Our target is the small ribosomal subunit protein bS20 from Bdellovibrionales: MANHKSAAKRARQSIRKTAVNNARKSTVKTAEKKLVKAIEAKDLKALPELLKNFSSQVMKAAKTGVIKKETASRKISRLSTRASATK

Our starting binder is a nanobody: QVQLQESGGGLVQPGGSLRLSCAASGFTSRRSVMSWVRQAPGEGREWVSFINIGPDYIYYADSVKGRFTIARDNVKNTLYLLMDSLKSDDTAVYYCAKKVARNIYTVDEYWGQGTQVTVSS

Folding the sequences together gives this model.
């Protein structure tokens, strides 16, 4: 009984942890898409805020381990470079 | 021909300070991101800091915030990294890297050869 309840608790916690991780990944992808669209549209007014938001979301994901830190910092660097091309 | 040359590395005690320099030459575009990237033996690369002229944006890794300062001299085409309160965990080869956008889709990357920073008592 206790072993069965403990297994159920662990299963519910695993489902919630996976959902949280997926939401963080989705939030990063949403921020990236907005930034990429603004770059492609050469929307100079929107770029500083979108880059700041993207960087914040990627760094948050990196701190929690959802994204490797090397991947996170490389993405920020590359998209910042692409944003500079719109001017 | 494009060149990046780092200097200023060396041996320093914990709590000490260093200033790294990266001289850039042969680049025709001013719109770029210049970065300091470090790699300790057996570890992946970490983008420590970078600076973008347009749009103005400076990035610091959390591991160095408050301790490191990036600066760029556009007249001399030189990138600096001022490192304070150095810790043993900062021991690594520090690379200067420059990313240049050819267009809104394509980024070219250029790398220097690196300068060793060793923090040891």
């Amino acid at each position: 009984m206790a072993n069965h309840k403990s297994a159920a608790k662990r299963a519910r916690q695993s489902i919630r942890k996976t959902a949280v991780n997926n939401a963080r990944k989705s939030t990063v992808k949403t921020a990236e898409k907005k930034l990429v669209k603004a770059i492609e549209a050469k929307d100079l007014k929107a770029l500083p805020e979108l880059l700041k938001n993207f960087s914040s979301q990627v760094m948050k994901a990196a701190k929690t381990g959802v994204i490797k830190k090397e991947t996170a910092s490389r993405k920020i660097s590359r998209l910042s470079t692409r944003a500079s091309a719109t001017k | 021909q494009v060149q990046l040359q780092e200097s200023g590395g060396g041996l320093v005690q914990p709590g000490g300070s260093l200033r790294l320099s990266c001289a850039a030459s042969g680049f025709t575009s001013r719109r770029s991101v210049m970065s300091w990237v470090r790699q300790a033996p057996g570890e992946g690369r970490e983008w420590v800091s970078f600076i973008n002229i347009g749009p103005d944006y400076i990035y610091y890794a959390d591991s160095v915030k408050g301790r490191f300062t990036i600066a760029r001299d556009n007249v001399k085409n030189t990138l600096y990294l001022l490192m304070d309160s150095l810790k043993s965990d900062d021991t690594a080869v520090y690379y200067c890297a420059k990313k240049v956008a050819r267009n809104i889709y394509t980024v070219d990357e250029y790398w220097g050869q690196g300068t060793q920073v060793t923090v040891s008592s």

The site is mostly helical. It centres on the target's stretch from Glu70 to Lys87, where serines, alanines and a threonine sit among Arg74, Arg78 and Arg82. The nanobody meets it with all three CDR loops and part of its framework. We number each chain sequentially, without an antibody scheme. Every structure and effect on binding here is computed by a prediction model, and none is measured.

## Round 1: Pro55→Leu

With Pro55→Leu in CDR2, the binder ends up binding better in the prediction. Both side chains lie against the target's Ala83 and Ser84, but binder Arg31 gains a backbone hydrogen bond to Ser84. Leucine may fit this patch better, or free the loop from proline's rigid ring. This becomes the parent, the design we build on.

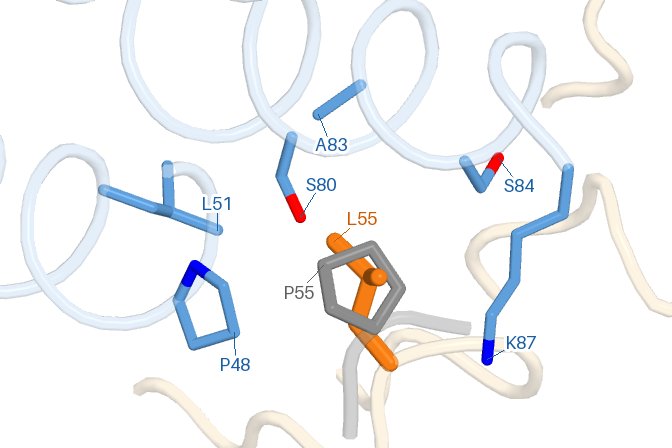
Pro55→Leu near target Ala83 and Ser84, with the old side chain gray, the new one orange and target residues blue. Dashes in these pictures mark polar contacts in a single prediction; the text follows the consensus of the predictions, so the two can differ.

## Round 2: Asn103→Gly

Judged against the parent, the Asn103→Gly variant's predicted hold is neither firmer nor looser. Either residue only grazes target Ala85, so this CDR3 side chain seems to contribute little. We keep asparagine.

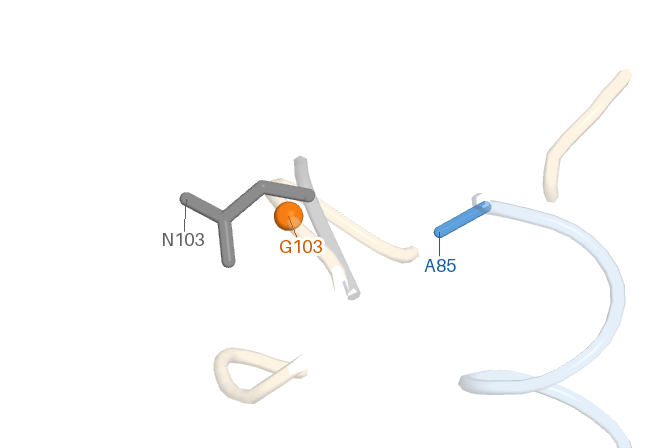
Asn103→Gly beside target Ala85.

## Round 3: Phe50→Ser

If we make Phe50→Ser, binding is predicted to suffer. The CDR2 ring covers the target's Ile76, Ser77 and Ser80, whereas serine makes no lasting contact. New backbone hydrogen bonds elsewhere apparently cannot replace that packing, and phenylalanine stays.

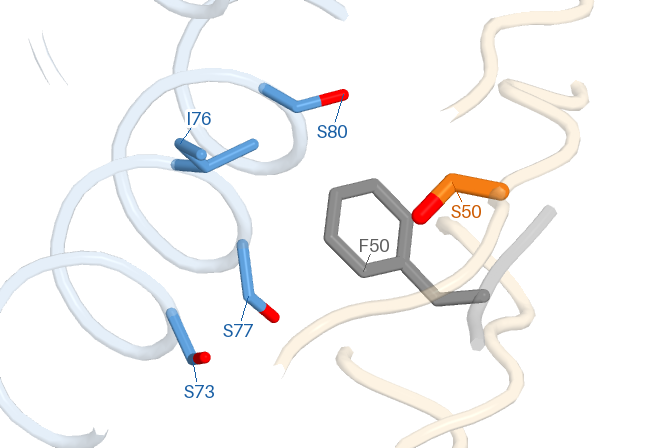
Phe50→Ser facing target Ile76, Ser77 and Ser80.

## Round 4: Leu55→Phe

With Leu55→Phe, the binder is expected to bind about as tightly. The ring keeps the contacts with target Ala83 and Ser84 and also reaches Pro48. Leucine seems to supply enough nonpolar surface already, so we retain it.

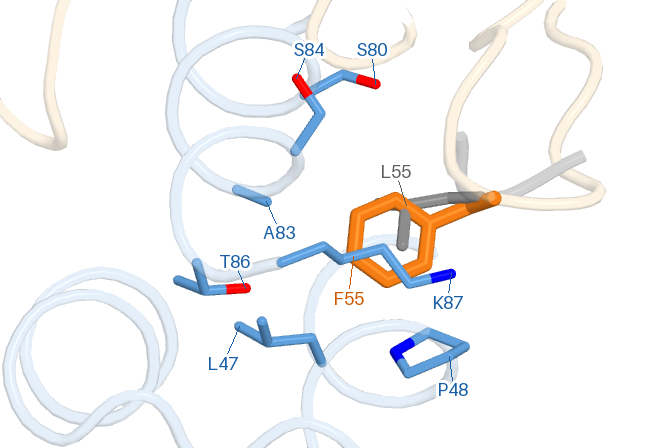
Leu55→Phe among target Pro48, Ala83 and Ser84.

## Round 5: Lys99→Glu

Give the binder Lys99→Glu, and the model says it will bind more strongly. In CDR3, lysine hydrogen-bonds to target Ser77 but lies against Arg78, another positive residue. Glutamate bonds to both Ser77 and Thr81. Either the extra bond or relief from charge repulsion could explain the gain. We carry glutamate forward.

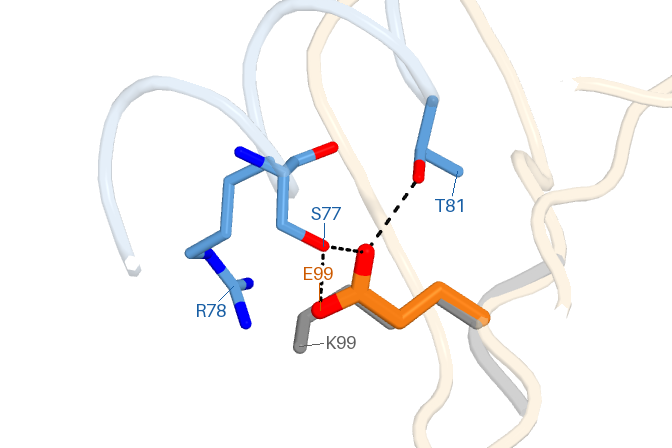
Lys99→Glu beside target Ser77, Arg78 and Thr81.

## Round 6: Ile104→Tyr

As for Ile104→Tyr, predicted binding ends up about where it was. This CDR3 isoleucine touches the target's Ile39, Glu40 and Ala85, while its backbone bonds to Arg82. Tyrosine preserves all that and adds target Lys42 and Thr86, without evident benefit. The parent stands.

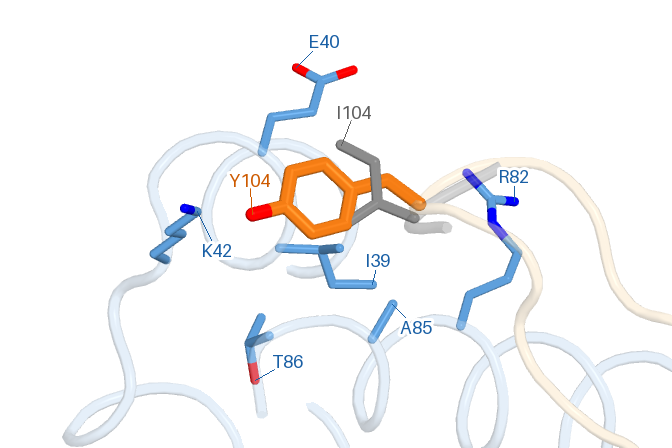
Ile104→Tyr among target Ile39, Glu40, Lys42 and Ala85.

## Round 7: Glu99→Gly

Next to the parent, the Glu99→Gly variant has much the same computed grip. Glycine gives up the hydrogen bonds to target Ser77 and Thr81 at no clear cost. That suggests the earlier gain comes mainly from removing lysine from a positive neighbourhood. Glutamate remains in the parent.

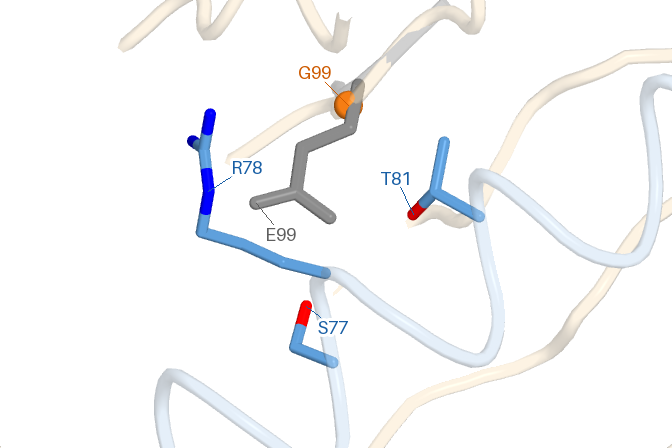
Glu99→Gly near target Ser77, Arg78 and Thr81.

## Round 8: Ile104→Pro

If Ile104→Pro were made, the model suggests binding would be compromised. The backbone bond to target Arg82 survives, but the contacts with Ile39 and Glu40 disappear. Isoleucine and tyrosine both reach that pair, so reach probably matters here. We keep isoleucine.

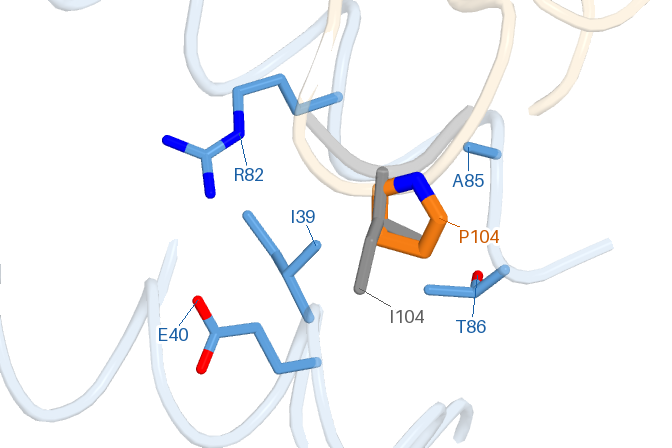
Ile104→Pro with target Ile39, Glu40, Arg82 and Ala85.

## Round 9: Tyr57→Phe

With Tyr57→Phe in CDR2, expected binding is essentially unchanged. Removing the hydroxyl removes a hydrogen bond to target Ser55, and the ring settles against Leu51. The bond looks dispensable, or at least replaceable by a nonpolar contact. The parent stays as it is.

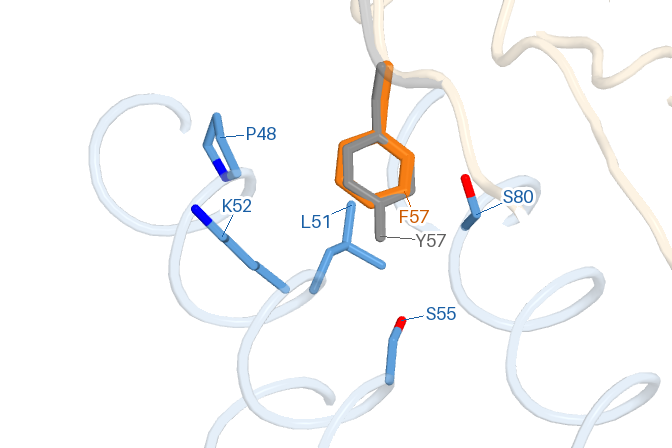
Tyr57→Phe near target Leu51 and Ser55.

## Round 10: Leu55→Pro

Mutated by Leu55→Pro, the binder is predicted to bind far less strongly. Leucine rests on target Ala83 and Ser84, while proline now only brushes Ser84. In the framework, binder Arg45 and Trp47 also lose backbone hydrogen bonds to target Glu70 and Ser73. This reversal supports what we saw in round 1, and leucine stays.

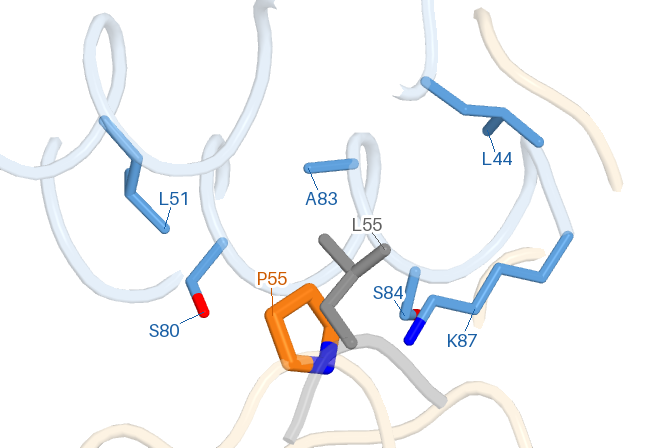
Leu55→Pro facing target Ala83 and Ser84.

## Round 11: Asn103→Ser

As for Asn103→Ser, the modelled binder does about as well as before. One small polar residue replaces another, and contact with target Ala85 remains marginal. We leave the parent alone.

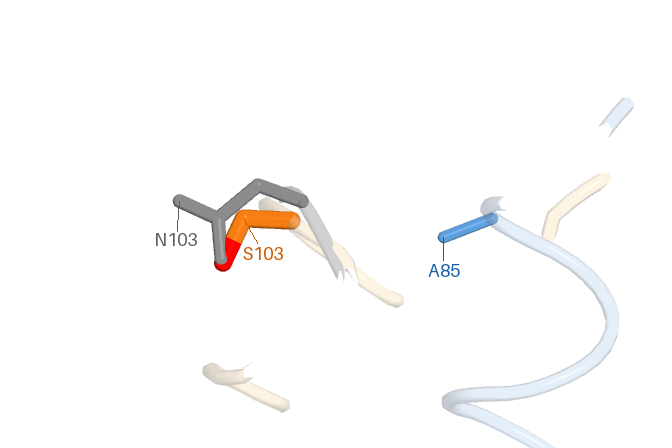
Asn103→Ser next to target Ala85.

## Round 12: Glu109→Asp

Compared with the parent, the Glu109→Asp variant's predicted hold is about equal. This CDR3 glutamate forms salt bridges with target Arg74 and Arg78. The shorter aspartate reaches only Arg78, which also gains a bridge from binder Glu99, perhaps in compensation. Glu109 stays.

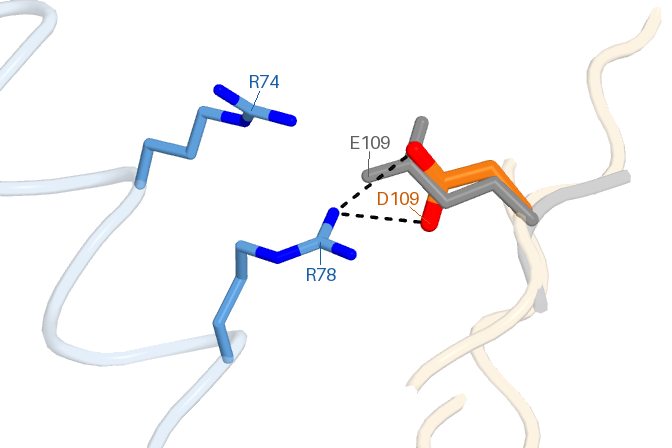
Glu109→Asp opposite target Arg74 and Arg78.

## Round 13: Asn103→Val

If we make Asn103→Val, binding is expected to weaken. Valine skims target Ala85 and Lys87, while binder Arg31 loses contact with Ala85 and binder Leu55 with target Ser84. Since glycine and serine are tolerated, valine's branching close to the backbone may distort the loop. We set it aside.

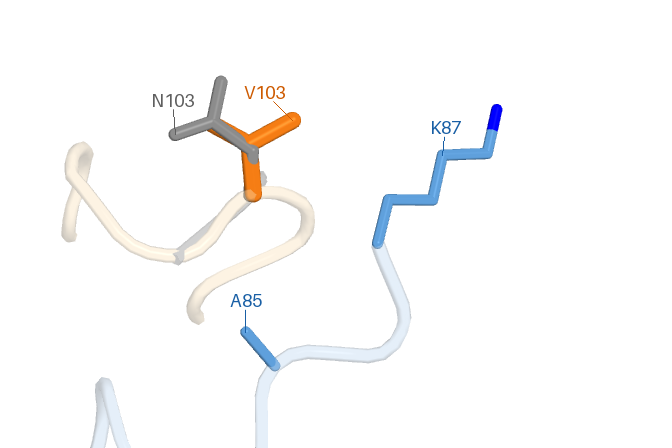
Asn103→Val near target Ala85 and Lys87.

## Round 14: Ala101→Val

With Ala101→Val in CDR3, the binder is expected to bind less tightly. Alanine sits against target Thr81 and Ala85, and valine adds Ser84. However, binder Leu55 loses Ser84, and binder Ile104 loses target Ile39. The extra bulk may wedge the surfaces apart, so alanine stays.

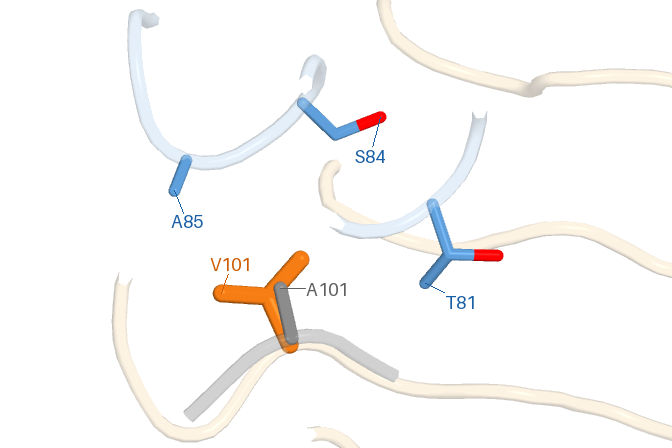
Ala101→Val against target Thr81, Ser84 and Ala85.

## Round 15: Val107→Asn

Give the binder Val107→Asn, and it is predicted to bind much less strongly. This CDR3 valine nestles among target Arg78, Thr81 and Arg82. Asparagine bonds to the backbone of Arg78 but loses Arg82, and binder Ala101 loses its packing too. Arginine has a long hydrocarbon stem, which may be why a nonpolar residue suits these charged surroundings. We keep valine.

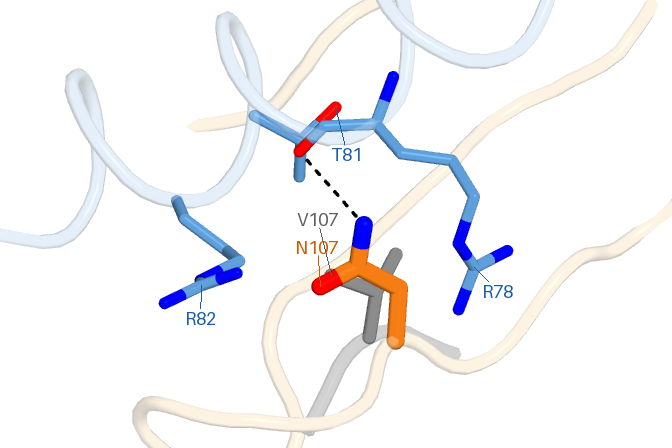
Val107→Asn among target Arg78, Thr81 and Arg82.

## Round 16: Asn52→Ile

As for Asn52→Ile, computed binding ends up worse. The CDR2 asparagine hydrogen-bonds to both the backbone and the side chain of target Ser80. Isoleucine still touches that serine but can form neither bond, which probably explains the loss. Asparagine remains.

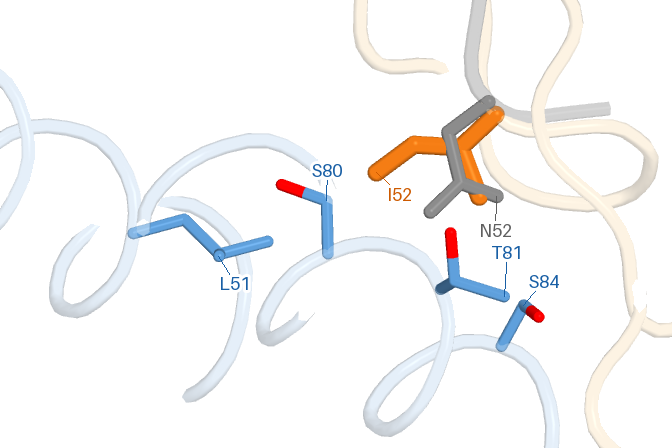
Asn52→Ile beside target Ser80.

## Round 17: Tyr57→Leu

Judged against the parent, the Tyr57→Leu variant's predicted hold is firmer. It trades the hydrogen bond to target Ser55 for a nonpolar contact with Pro48. Phenylalanine also drops the hydroxyl yet brings no gain, so leucine's smaller size or different shape is the likelier cause. This is our new parent.

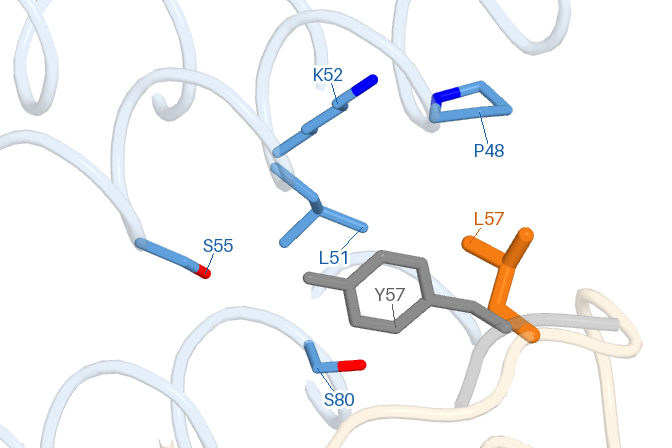
Tyr57→Leu near target Pro48, Leu51 and Ser55.

## Round 18: Tyr59→Ile

If Tyr59→Ile were made, modelled binding would be badly compromised. The CDR2 tyrosine leans on target Ile76, whereas isoleucine meets Leu51 and Lys52. Framework contacts shift too: binder Arg45 loses its backbone bond and packing with target Glu70, and binder Trp47 leaves target Arg74. The ring may help seat the whole nanobody, and we keep it.

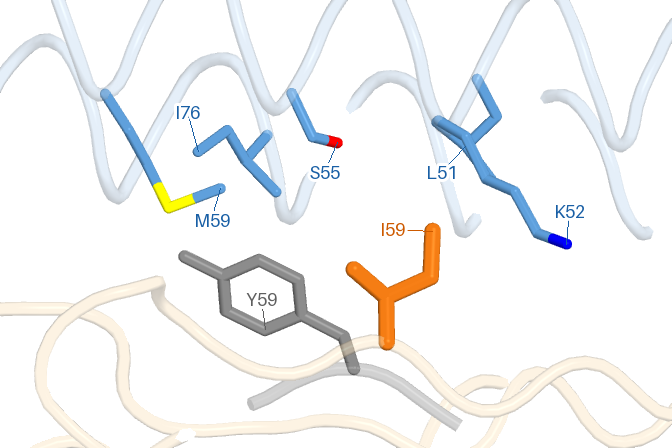
Tyr59→Ile with target Leu51, Lys52 and Ile76.

## Round 19: Ser35→Phe

With Ser35→Phe in CDR1, the binder is expected to bind far less tightly. Both residues hardly reach target Ser77, so direct contact does not explain it. Binder Arg45, Tyr59 and Glu99 each lose an interaction with the target, suggesting that the large ring disturbs the binding face. Serine stays.

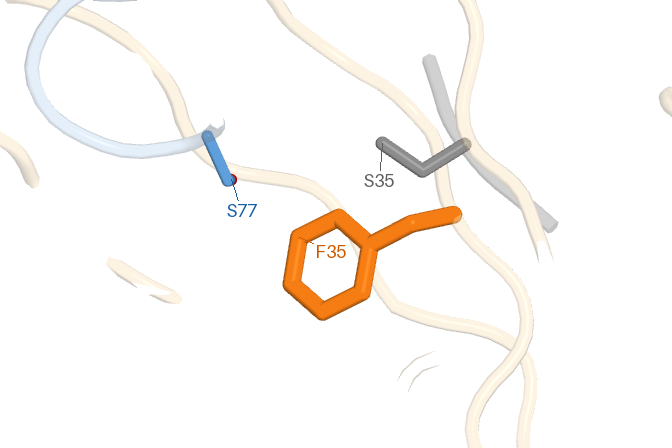
Ser35→Phe near target Ser77.

## What this target wants

The best design carries Pro55→Leu/Tyr57→Leu/Lys99→Glu. It is predicted to bind far better than the starting nanobody, with a confidently modelled interface.

Here is its sequence: QVQLQESGGGLVQPGGSLRLSCAASGFTSRRSVMSWVRQAPGEGREWVSFINIGLDLIYYADSVKGRFTIARDNVKNTLYLLMDSLKSDDTAVYYCAKEVARNIYTVDEYWGQGTQVTVSS

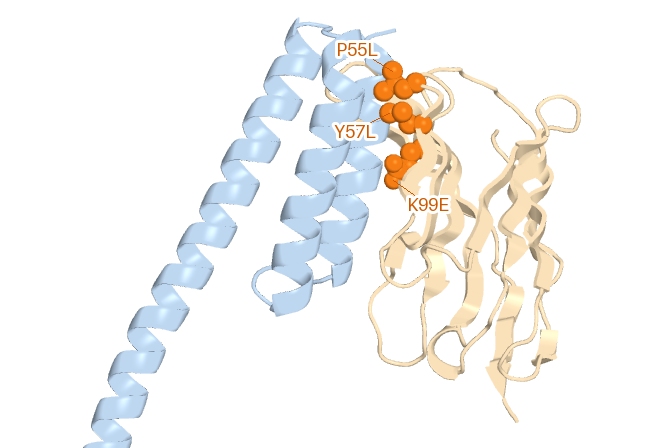
The final complex, with the target pale blue, the binder pale orange and Pro55→Leu/Tyr57→Leu/Lys99→Glu as orange spheres.

In CDR2, the predictions favor aromatic rings at binder positions 50 and 59, against target Ile76, and asparagine at 52 to hydrogen-bond with target Ser80. They favor leucine or phenylalanine at binder position 55, and leucine at 57.

In CDR3, they favor nonpolar valine at 107 between the target's arginines, and enough reach at 104 to meet target Ile39 and Glu40. Either acidic residue serves at binder position 109, while at 99, losing lysine seems to matter more than gaining hydrogen bonds. Framework residues Arg45, Trp47 and Asp62 also contribute contacts, though no mutation tests them.

On the binder, the predictions warn against proline at 55 or 104, added bulk at 35 or 101, and valine at 103. Even a residue that scarcely meets this target may decide how well its neighbours fit.